Antibody substitutions against a clostridial TIGR04076 family protein

The target is a TIGR04076 family protein from Clostridia: MGRKVKLTITESNCRSGFHKKGDEFIIDEDKTICPPMCVELWHYAYPYVWALINGAESDSSTGIKTRSNAVICPDEGRVRLLIEVIDE

The starting antibody Fv has a heavy chain (HC) and a light chain (LC), each numbered sequentially: VH: QVQLQESGPGLVKPSETLSLTCTVSGYSISKYDRLGWIRQPPGKGLEWIGSIVNRRYTFYNPSLKTRVTISVDTSKNQFSLKLSSVTAADTAVYYCARERFLIHPPLGLLYSYIDIWGQGTMVTVSS VL: QSALTQPPSASGSPGQSVTISCTGTSSDVRLLAVVSWYQQHPGKAPKLMIYEVSKRPSGVPDRFSGSKSGNTASLTVSGLQAEDEADYYCSSTAEGFTQVFGGGTKLTVL

Here is the predicted structure of the unmutated complex.
Amino acid sequence: MGRKVKLTITESNCRSGFHKKGDEFIIDEDKTICPPMCVELWHYAYPYVWALINGAESDSSTGIKTRSNAVICPDEGRVRLLIEVIDE
Amino acid sequence: QVQLQESGPGLVKPSETLSLTCTVSGYSISKYDRLGWIRQPPGKGLEWIGSIVNRRYTFYNPSLKTRVTISVDTSKNQFSLKLSSVTAADTAVYYCARERFLIHPPLGLLYSYIDIWGQGTMVTVSS
Amino acid sequence: QSALTQPPSASGSPGQSVTISCTGTSSDVRLLAVVSWYQQHPGKAPKLMIYEVSKRPSGVPDRFSGSKSGNTASLTVSGLQAEDEADYYCSSTAEGFTQVFGGGTKLTVL
């Protein structure tokens, strides 16, 4: 079974109202379908989704390595997203 | 204690394929490992050859890309390098390596560094 | 040619400090944000000394330190000892998730 990551919208002031705080999406390594997300947010999120699925760790400002990464929307950071590895 | 050990022929003829195997001991290769090869010609510096992630995503030095294949055999706890069409310029000590694969969140960078090096094996390309 | 440039040699006397530089040759200064440093004694495999500019792995003495300023990363060896005589390489991750090494610096303890 492949690794999975969960994407959670942690903050949203999206101009088009597309994303709301608390929205969640699951990305499965064994599936090739992207989630129903804003194209620009997904574009900025995907490199980290790929990295975390494939074993990357995120090196936080505290020096503690985690299996998560935060991403902000390119539209002035109006939407914030957390990507987390889900152990299954 | 994790160890990496290179093996393969020490002499390869020009135009043939250099083939090396790295045997891993002390842990089982995970699909989440980034595994790589580096070489060093006699008296010269280090040159990264390539790496493999998740047993399938390969990244190669652009100057070598057309001649390099890296693969993993998890059943033997090994990974391999093939370098085709060798010349005398490919004479070097070859190292296998385990790399850490990381995200640098402030700059949004994907990067790696080598945390474990193999012992090194000399390969000479000569008629 | 490497995207990272190092001086070919450096030297110092026992007890002193020596700094080895690693300068980016491209306009992308982000290359220096994730520099690692490797020590190599003659006939031996390299050993990781510093990762992510300034972080030391377990077992590396704190007299080895890393920093960066602008387009230059630096490895400083303080309290120089005879055993520090070795070749030192900087390395980083370049475009396409590829790895590059500097040309190496031979450190001599006088």

All structures and binding outcomes here are computed predictions, untested by experiment.

What does changing HC tyrosine 32 to arginine do? The mutant ranks about the same as the starting design, which stays in place. Tyrosine lies against target Arg3, Asn54 and Gly55. Arginine gives up Asn54, forms a salt bridge with target Glu29 and hydrogen-bonds to the backbone of target Ile53. Its positive charge also sits near Arg3, which may cancel those gains.

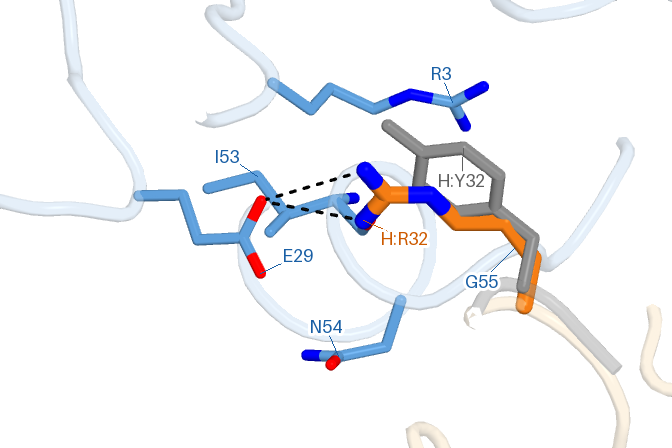
HC tyrosine 32 to arginine, with the old side chain gray, the new one orange, and target residues including Arg3, Glu29 and Ile53 blue. Here and below, any dashes link polar atoms that lie close in one sampled model; the discussion ignores those that don't recur across predictions.

How about HC proline 105 to tyrosine together with HC proline 106 to glutamate? Predicted binding is stronger, and this becomes the best design so far. HC Pro105 rests on target Asp59, whereas Tyr105 makes a backbone-to-backbone hydrogen bond with it and lies against target Ser60 and Asn69. HC Pro106 has no lasting contact, but Glu106 reaches target Ser60 and hydrogen-bonds to Ser61. Replacing proline frees a backbone NH and may let the loop fit better, though neither substitution can be credited alone.

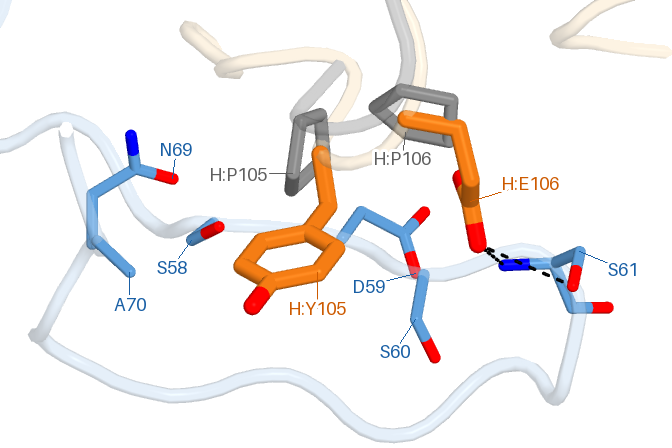
HC proline 105 to tyrosine and proline 106 to glutamate, with target Asp59, Ser60, Ser61 and Asn69.

What follows from HC phenylalanine 101 to valine? The mutant is far less likely to bind, by the model, and is dropped. The phenylalanine ring covers target Trp50, Ala51, Asn54 and Ala56, while its backbone pairs with that of target Glu57. With valine, the complex cannot be modelled reliably. The short side chain probably leaves too much of this largely nonpolar patch uncovered.

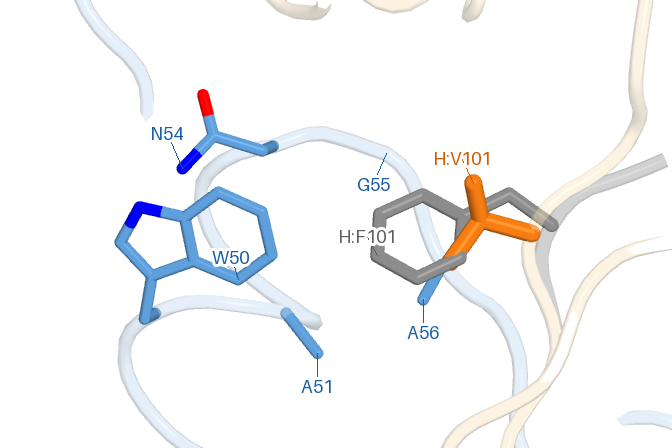
HC phenylalanine 101 to valine, with target Trp50, Ala51, Asn54 and Ala56.

And HC tyrosine 32 to asparagine? Predicted binding is essentially unchanged, so tyrosine stays. Asparagine hydrogen-bonds to target Arg3 instead of packing against it, keeps target Gly55 and loses target Asn54. An aromatic ring seems dispensable here.

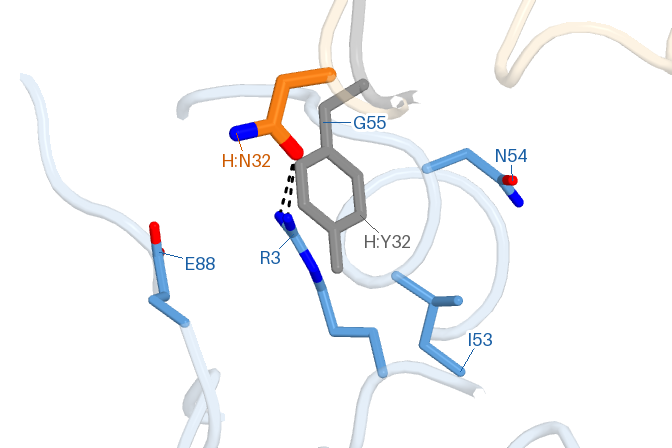
HC tyrosine 32 to asparagine, with target Arg3, Asn54 and Gly55.

How does HC isoleucine 103 to glycine fare? It ranks worse and is set aside. Isoleucine nestles among target Tyr48, Ala51, Leu52, Ala56, Ser58 and Asn69, with backbone hydrogen bonds to target Glu57 and Asp59. The mutant has no dependable placement on the target. Glycine presumably empties this pocket and loosens the paired backbone.

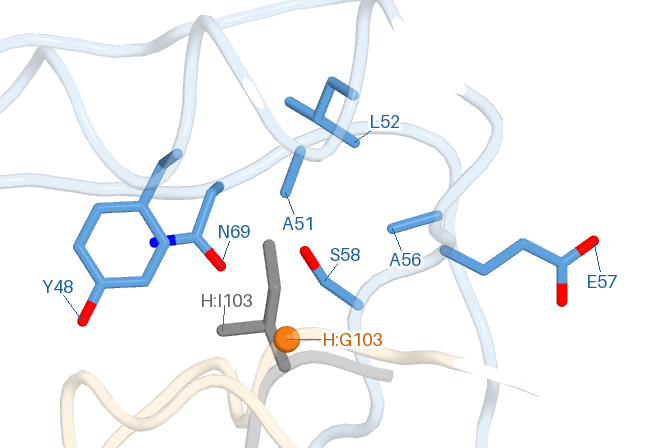
HC isoleucine 103 to glycine, with target Tyr48, Ala51, Leu52 and Ala56.

What about HC isoleucine 103 to phenylalanine with HC leucine 110 to histidine? The pair is far inferior by the score and is not kept. Both original side chains press against target Tyr48 and Ala51, and no trustworthy complex emerges once they are replaced. Phenylalanine may crowd the pocket, histidine may be too polar for the adjoining surface, or both.

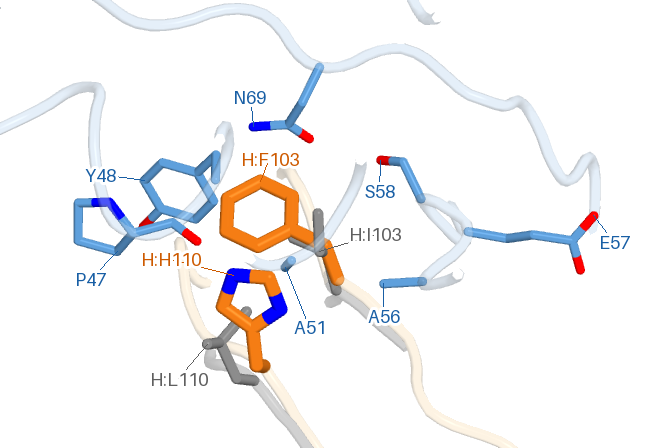
HC isoleucine 103 to phenylalanine and leucine 110 to histidine, overlaid on the earlier design's pose, with target Pro47, Tyr48, Ala51 and Ala56.

What is the effect of HC leucine 102 to methionine? The mutant is expected to be a stronger binder and becomes the best design so far. Leucine touches target Glu57 and Lys65, while methionine touches Glu57 and Ser58. Nearby, HC Ile103 and Tyr105 lose their backbone pairing with target Asp59, but the Ile103 backbone now bonds to Ser58 and LC Tyr51 bonds to Asp59. The flexible, unbranched side chain may let the loop settle more comfortably along this strand.

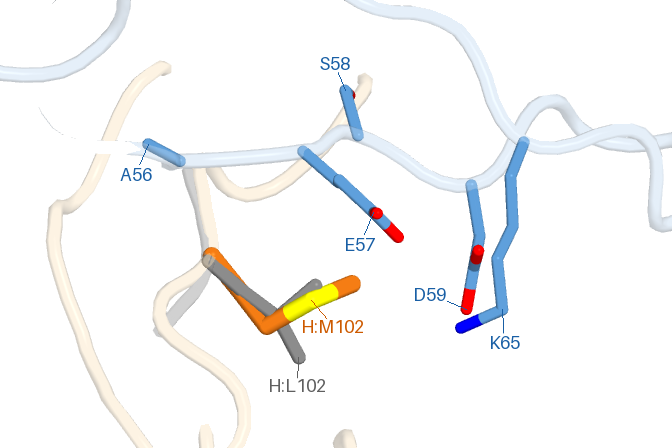
HC leucine 102 to methionine, with target Glu57, Ser58, Asp59 and Lys65.

What happens with HC leucine 110 to glutamate? Predicted binding is much weaker, so leucine stays. Glutamate abandons target Tyr48 and Ala51 for Pro47, and HC Ile103 loses its bond to target Ser58 and its packing against Asn69. A carboxylate is costly to remove from water, which probably makes it a poor cover for this nonpolar face of the helix.

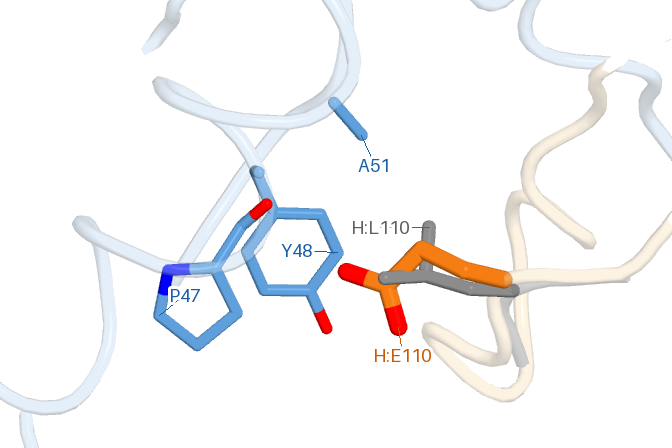
HC leucine 110 to glutamate, with target Pro47, Tyr48 and Ala51.

How do HC tyrosine 32 to aspartate and HC isoleucine 103 to valine do together? They rank far worse, and neither is kept. HC Asp32 trades tyrosine's packing against target Arg3 and Asn54 for salt bridges with Arg3 and Arg67. HC Val103, a carbon shorter than isoleucine, still meets target Tyr48 and Asn69 but no longer reaches Leu52 or Ala56. An underfilled pocket may outweigh the new charge pairs, although the two effects are not separated.

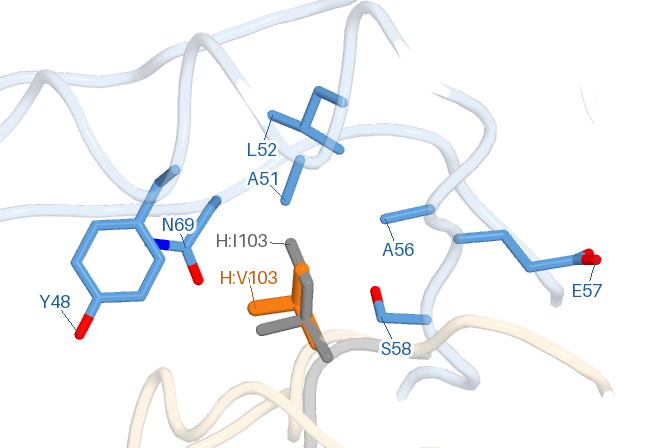
HC isoleucine 103 to valine, with target Tyr48, Leu52, Ala56 and Asn69.

What does HC valine 53 to isoleucine do? This mutant is superior by the score and takes over as the best design so far. Valine only grazes target Asn54, whereas isoleucine sits against it, and HC Tyr32 picks up a hydrogen bond to target Glu29. The extra carbon appears to close a small gap.

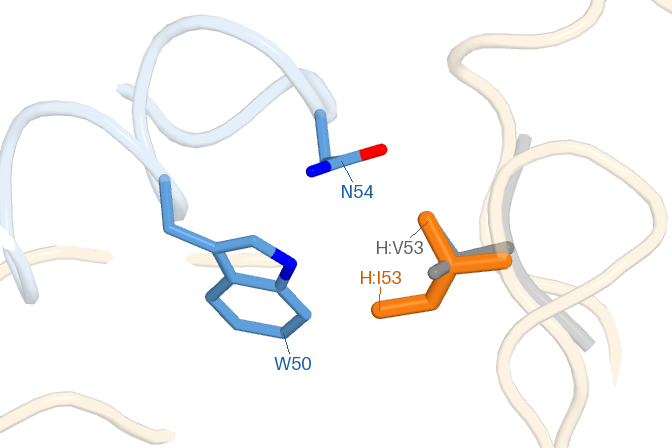
HC valine 53 to isoleucine, with target Trp50 and Asn54.

What comes of HC tyrosine 57 to phenylalanine plus LC glutamate 52 to aspartate? The mutant is expected to be a weaker binder and is dropped. Phenylalanine preserves the ring's contacts with target Trp50 and Asn54. LC Glu52 has no persistent contact, but Asp52 puts a negative charge near target Asp59, and HC Ile103 loses its bond to target Ser58. Repulsion is a plausible cause, though the missing hydroxyl could also matter.

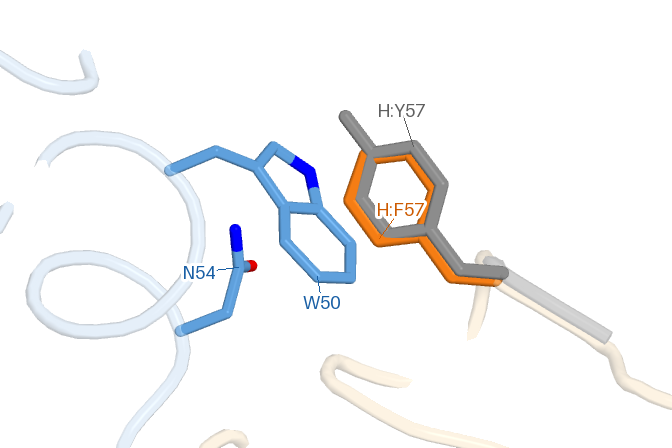
HC tyrosine 57 to phenylalanine, with target Trp50 and Asn54.

What if HC tyrosine 32 to arginine comes with HC glycine 108 to leucine? The mutant is more likely to bind, by the model, and both substitutions are carried forward. HC Arg32 replaces tyrosine's hydrogen bond to target Glu29 with a salt bridge and bonds to the backbone of target Ile53, despite the like charge of target Arg3. HC Leu108 keeps glycine's backbone bond to target Tyr48 and adds packing against that residue. Arginine alone made little difference earlier, which points toward leucine, but the surrounding design has changed since then.

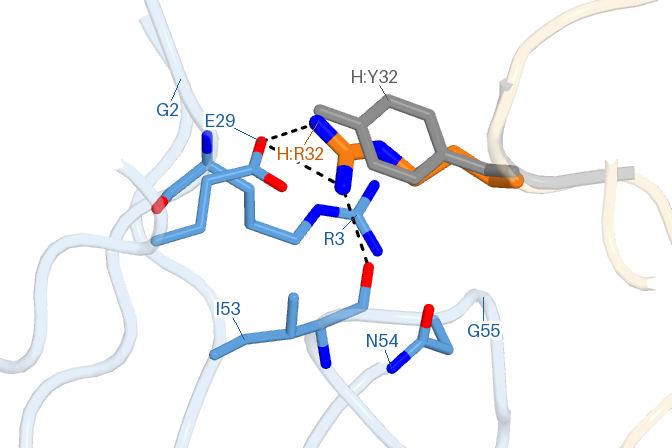
HC tyrosine 32 to arginine, with target Arg3, Glu29 and Ile53.

How about HC tyrosine 57 to serine with HC leucine 108 to tyrosine? Predicted binding is far weaker, and the pair is discarded. HC Ser57 loses the ring's hold on target Trp50 and Asn54. HC Tyr108 retains target Tyr48 and also reaches Asn69, while the salt bridge from LC Lys55 to target Asp59 disappears. Uncovering Trp50 is a likely cost, and the extra bulk at HC 108 may add to it.

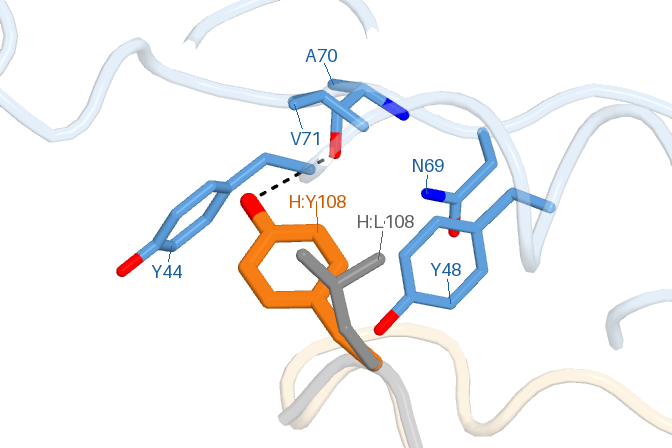
HC leucine 108 to tyrosine, with target Tyr44, Tyr48 and Asn69.

Where does HC isoleucine 103 to arginine lead? It ranks far worse, so isoleucine remains. Arginine keeps target Tyr48, Leu52 and Ala56, loses Ala51, and adds hydrogen bonds to target Asn69 and the backbones of Ala56, Thr66 and Ser68. These bonds probably cannot repay the cost of fitting a long, charged side chain into a largely nonpolar pocket.

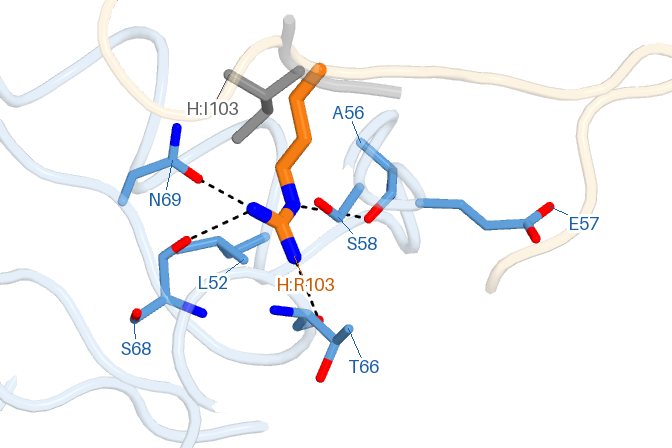
HC isoleucine 103 to arginine, with target Leu52, Ala56, Thr66, Ser68 and Asn69.

And HC histidine 104 to threonine? The mutant is far inferior by the score and is not adopted. Either residue only brushes target Ser58 and Asn69, so direct contacts do not explain the result. Hydrogen bonds vanish elsewhere, including HC Tyr105 to target Asn69 and HC Tyr113 to target Lys65, which may reflect an altered loop shape.

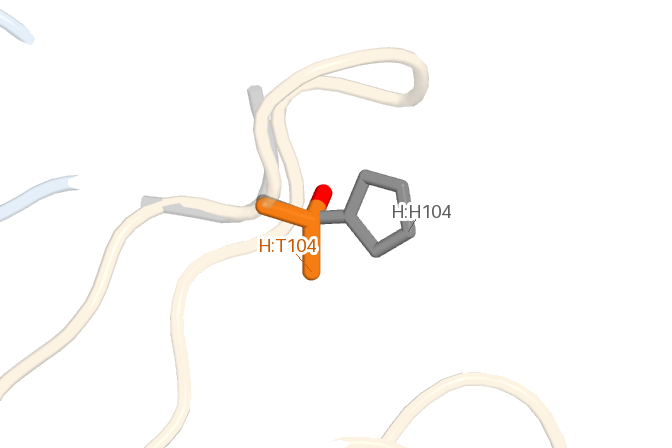
HC histidine 104 to threonine, with no target residue near enough to draw.

What results from HC phenylalanine 101 to tryptophan with HC glutamate 106 to glycine? The mutant is expected to be a much weaker binder and is dropped. Although larger, HC Trp101 loses target Ala51 and Asn54 while keeping Trp50 and Ala56, and HC Leu110 comes away from target Tyr48. HC Glu106 by now only skims target Ser61, and glycine makes no lasting contact. The bigger ring may fit poorly, or glycine may make the loop too mobile.

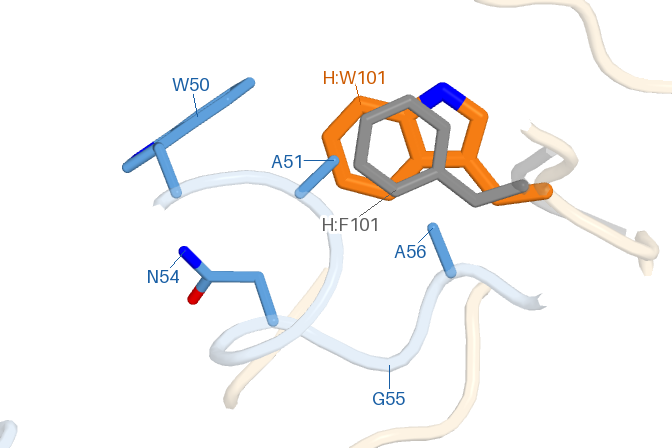
HC phenylalanine 101 to tryptophan, with target Trp50, Ala51, Asn54 and Ala56.

How do HC arginine 56 to histidine and HC tyrosine 105 to serine fare? Together they rank worse and are left behind. Neither residue at HC 56 holds a contact with the target. HC Tyr105 lies against target Ser60 and Asn69 and bonds to Asn69 through its backbone, whereas serine makes only glancing contacts. That loss is the likelier cause, though an indirect effect from HC 56 remains possible.

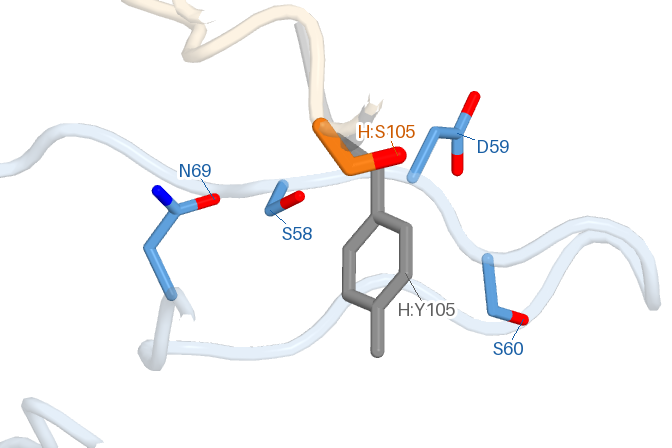
HC tyrosine 105 to serine, with target Ser58, Asp59, Ser60 and Asn69.

What about HC arginine 32 to phenylalanine with HC leucine 110 to aspartate? By the model, this mutant is far less likely to bind, and it is not kept. Its position on the target is uncertain. Phenylalanine cannot reproduce arginine's salt bridge with target Glu29, and aspartate puts a charge where leucine covers target Tyr48 and Ala51. The earlier glutamate result makes HC 110 the main suspect, without proving it.

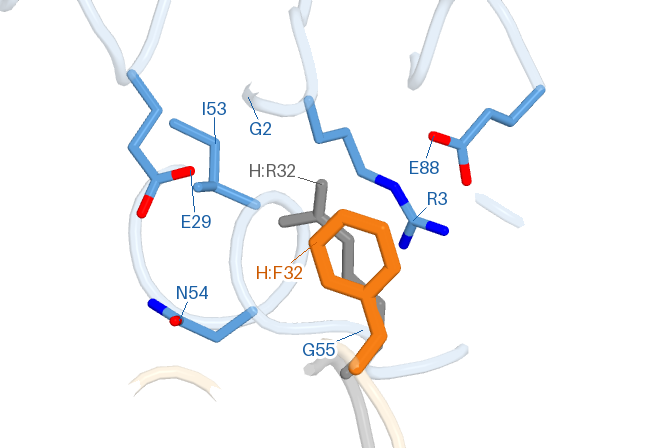
HC arginine 32 to phenylalanine, with target Arg3, Glu29 and Ile53.

Which design is best overall? It is the one carrying HC Arg32, Ile53, Met102, Tyr105, Glu106 and Leu108, with the LC unchanged. It ranks far better than the start, and its interface is predicted with confidence.

Its sequence is: VH: QVQLQESGPGLVKPSETLSLTCTVSGYSISKRDRLGWIRQPPGKGLEWIGSIINRRYTFYNPSLKTRVTISVDTSKNQFSLKLSSVTAADTAVYYCARERFMIHYELLLLYSYIDIWGQGTMVTVSS VL: QSALTQPPSASGSPGQSVTISCTGTSSDVRLLAVVSWYQQHPGKAPKLMIYEVSKRPSGVPDRFSGSKSGNTASLTVSGLQAEDEADYYCSSTAEGFTQVFGGGTKLTVL

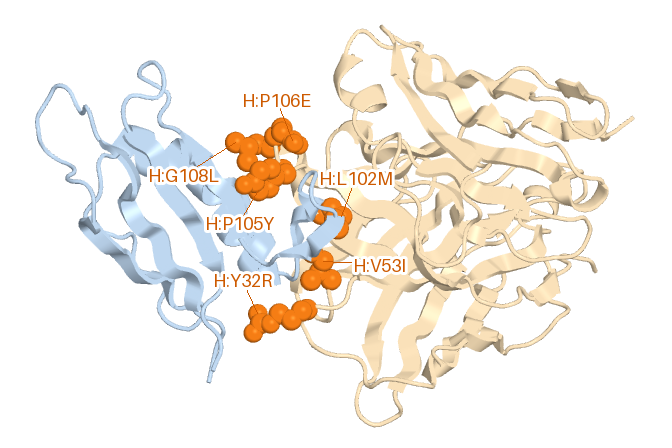
The whole final complex, with the target pale blue, the binder pale orange and the side chains that differ from the start as orange spheres.

What does this target want from a binder? The predictions favor closely fitted nonpolar side chains over the target surface from Tyr48 to Ala56, with the backbone of the third HC binding loop paired to target Glu57. HC Phe101 supplies the ring, HC Ile103 fills the pocket, and HC Leu110 covers target Tyr48 and Ala51, probably helped by HC Leu108. HC Ile53, HC Tyr57 and LC Phe97 pack around target Trp50.

Around that core, they favor flexible methionine at HC 102, histidine at HC 104, and tyrosine with glutamate in place of the prolines at HC 105 and 106. Polar partners line the rim: HC Lys31 and Arg32 face target Glu29, and LC Tyr51 and Lys55 face target Asp59, although HC 32 also accepts tyrosine or asparagine.

The predictions argue against shrinking HC 101 or 103 and against charge at HC 103 or 110. Less certainly, since the evidence comes from paired substitutions, they disfavor bulkier aromatics at HC 101 or 103, losing the rings at HC 57 or 105, and negative charge near target Asp59. In these models, extra hydrogen bonds and salt bridges do not appear to make up for a poorly fitted core.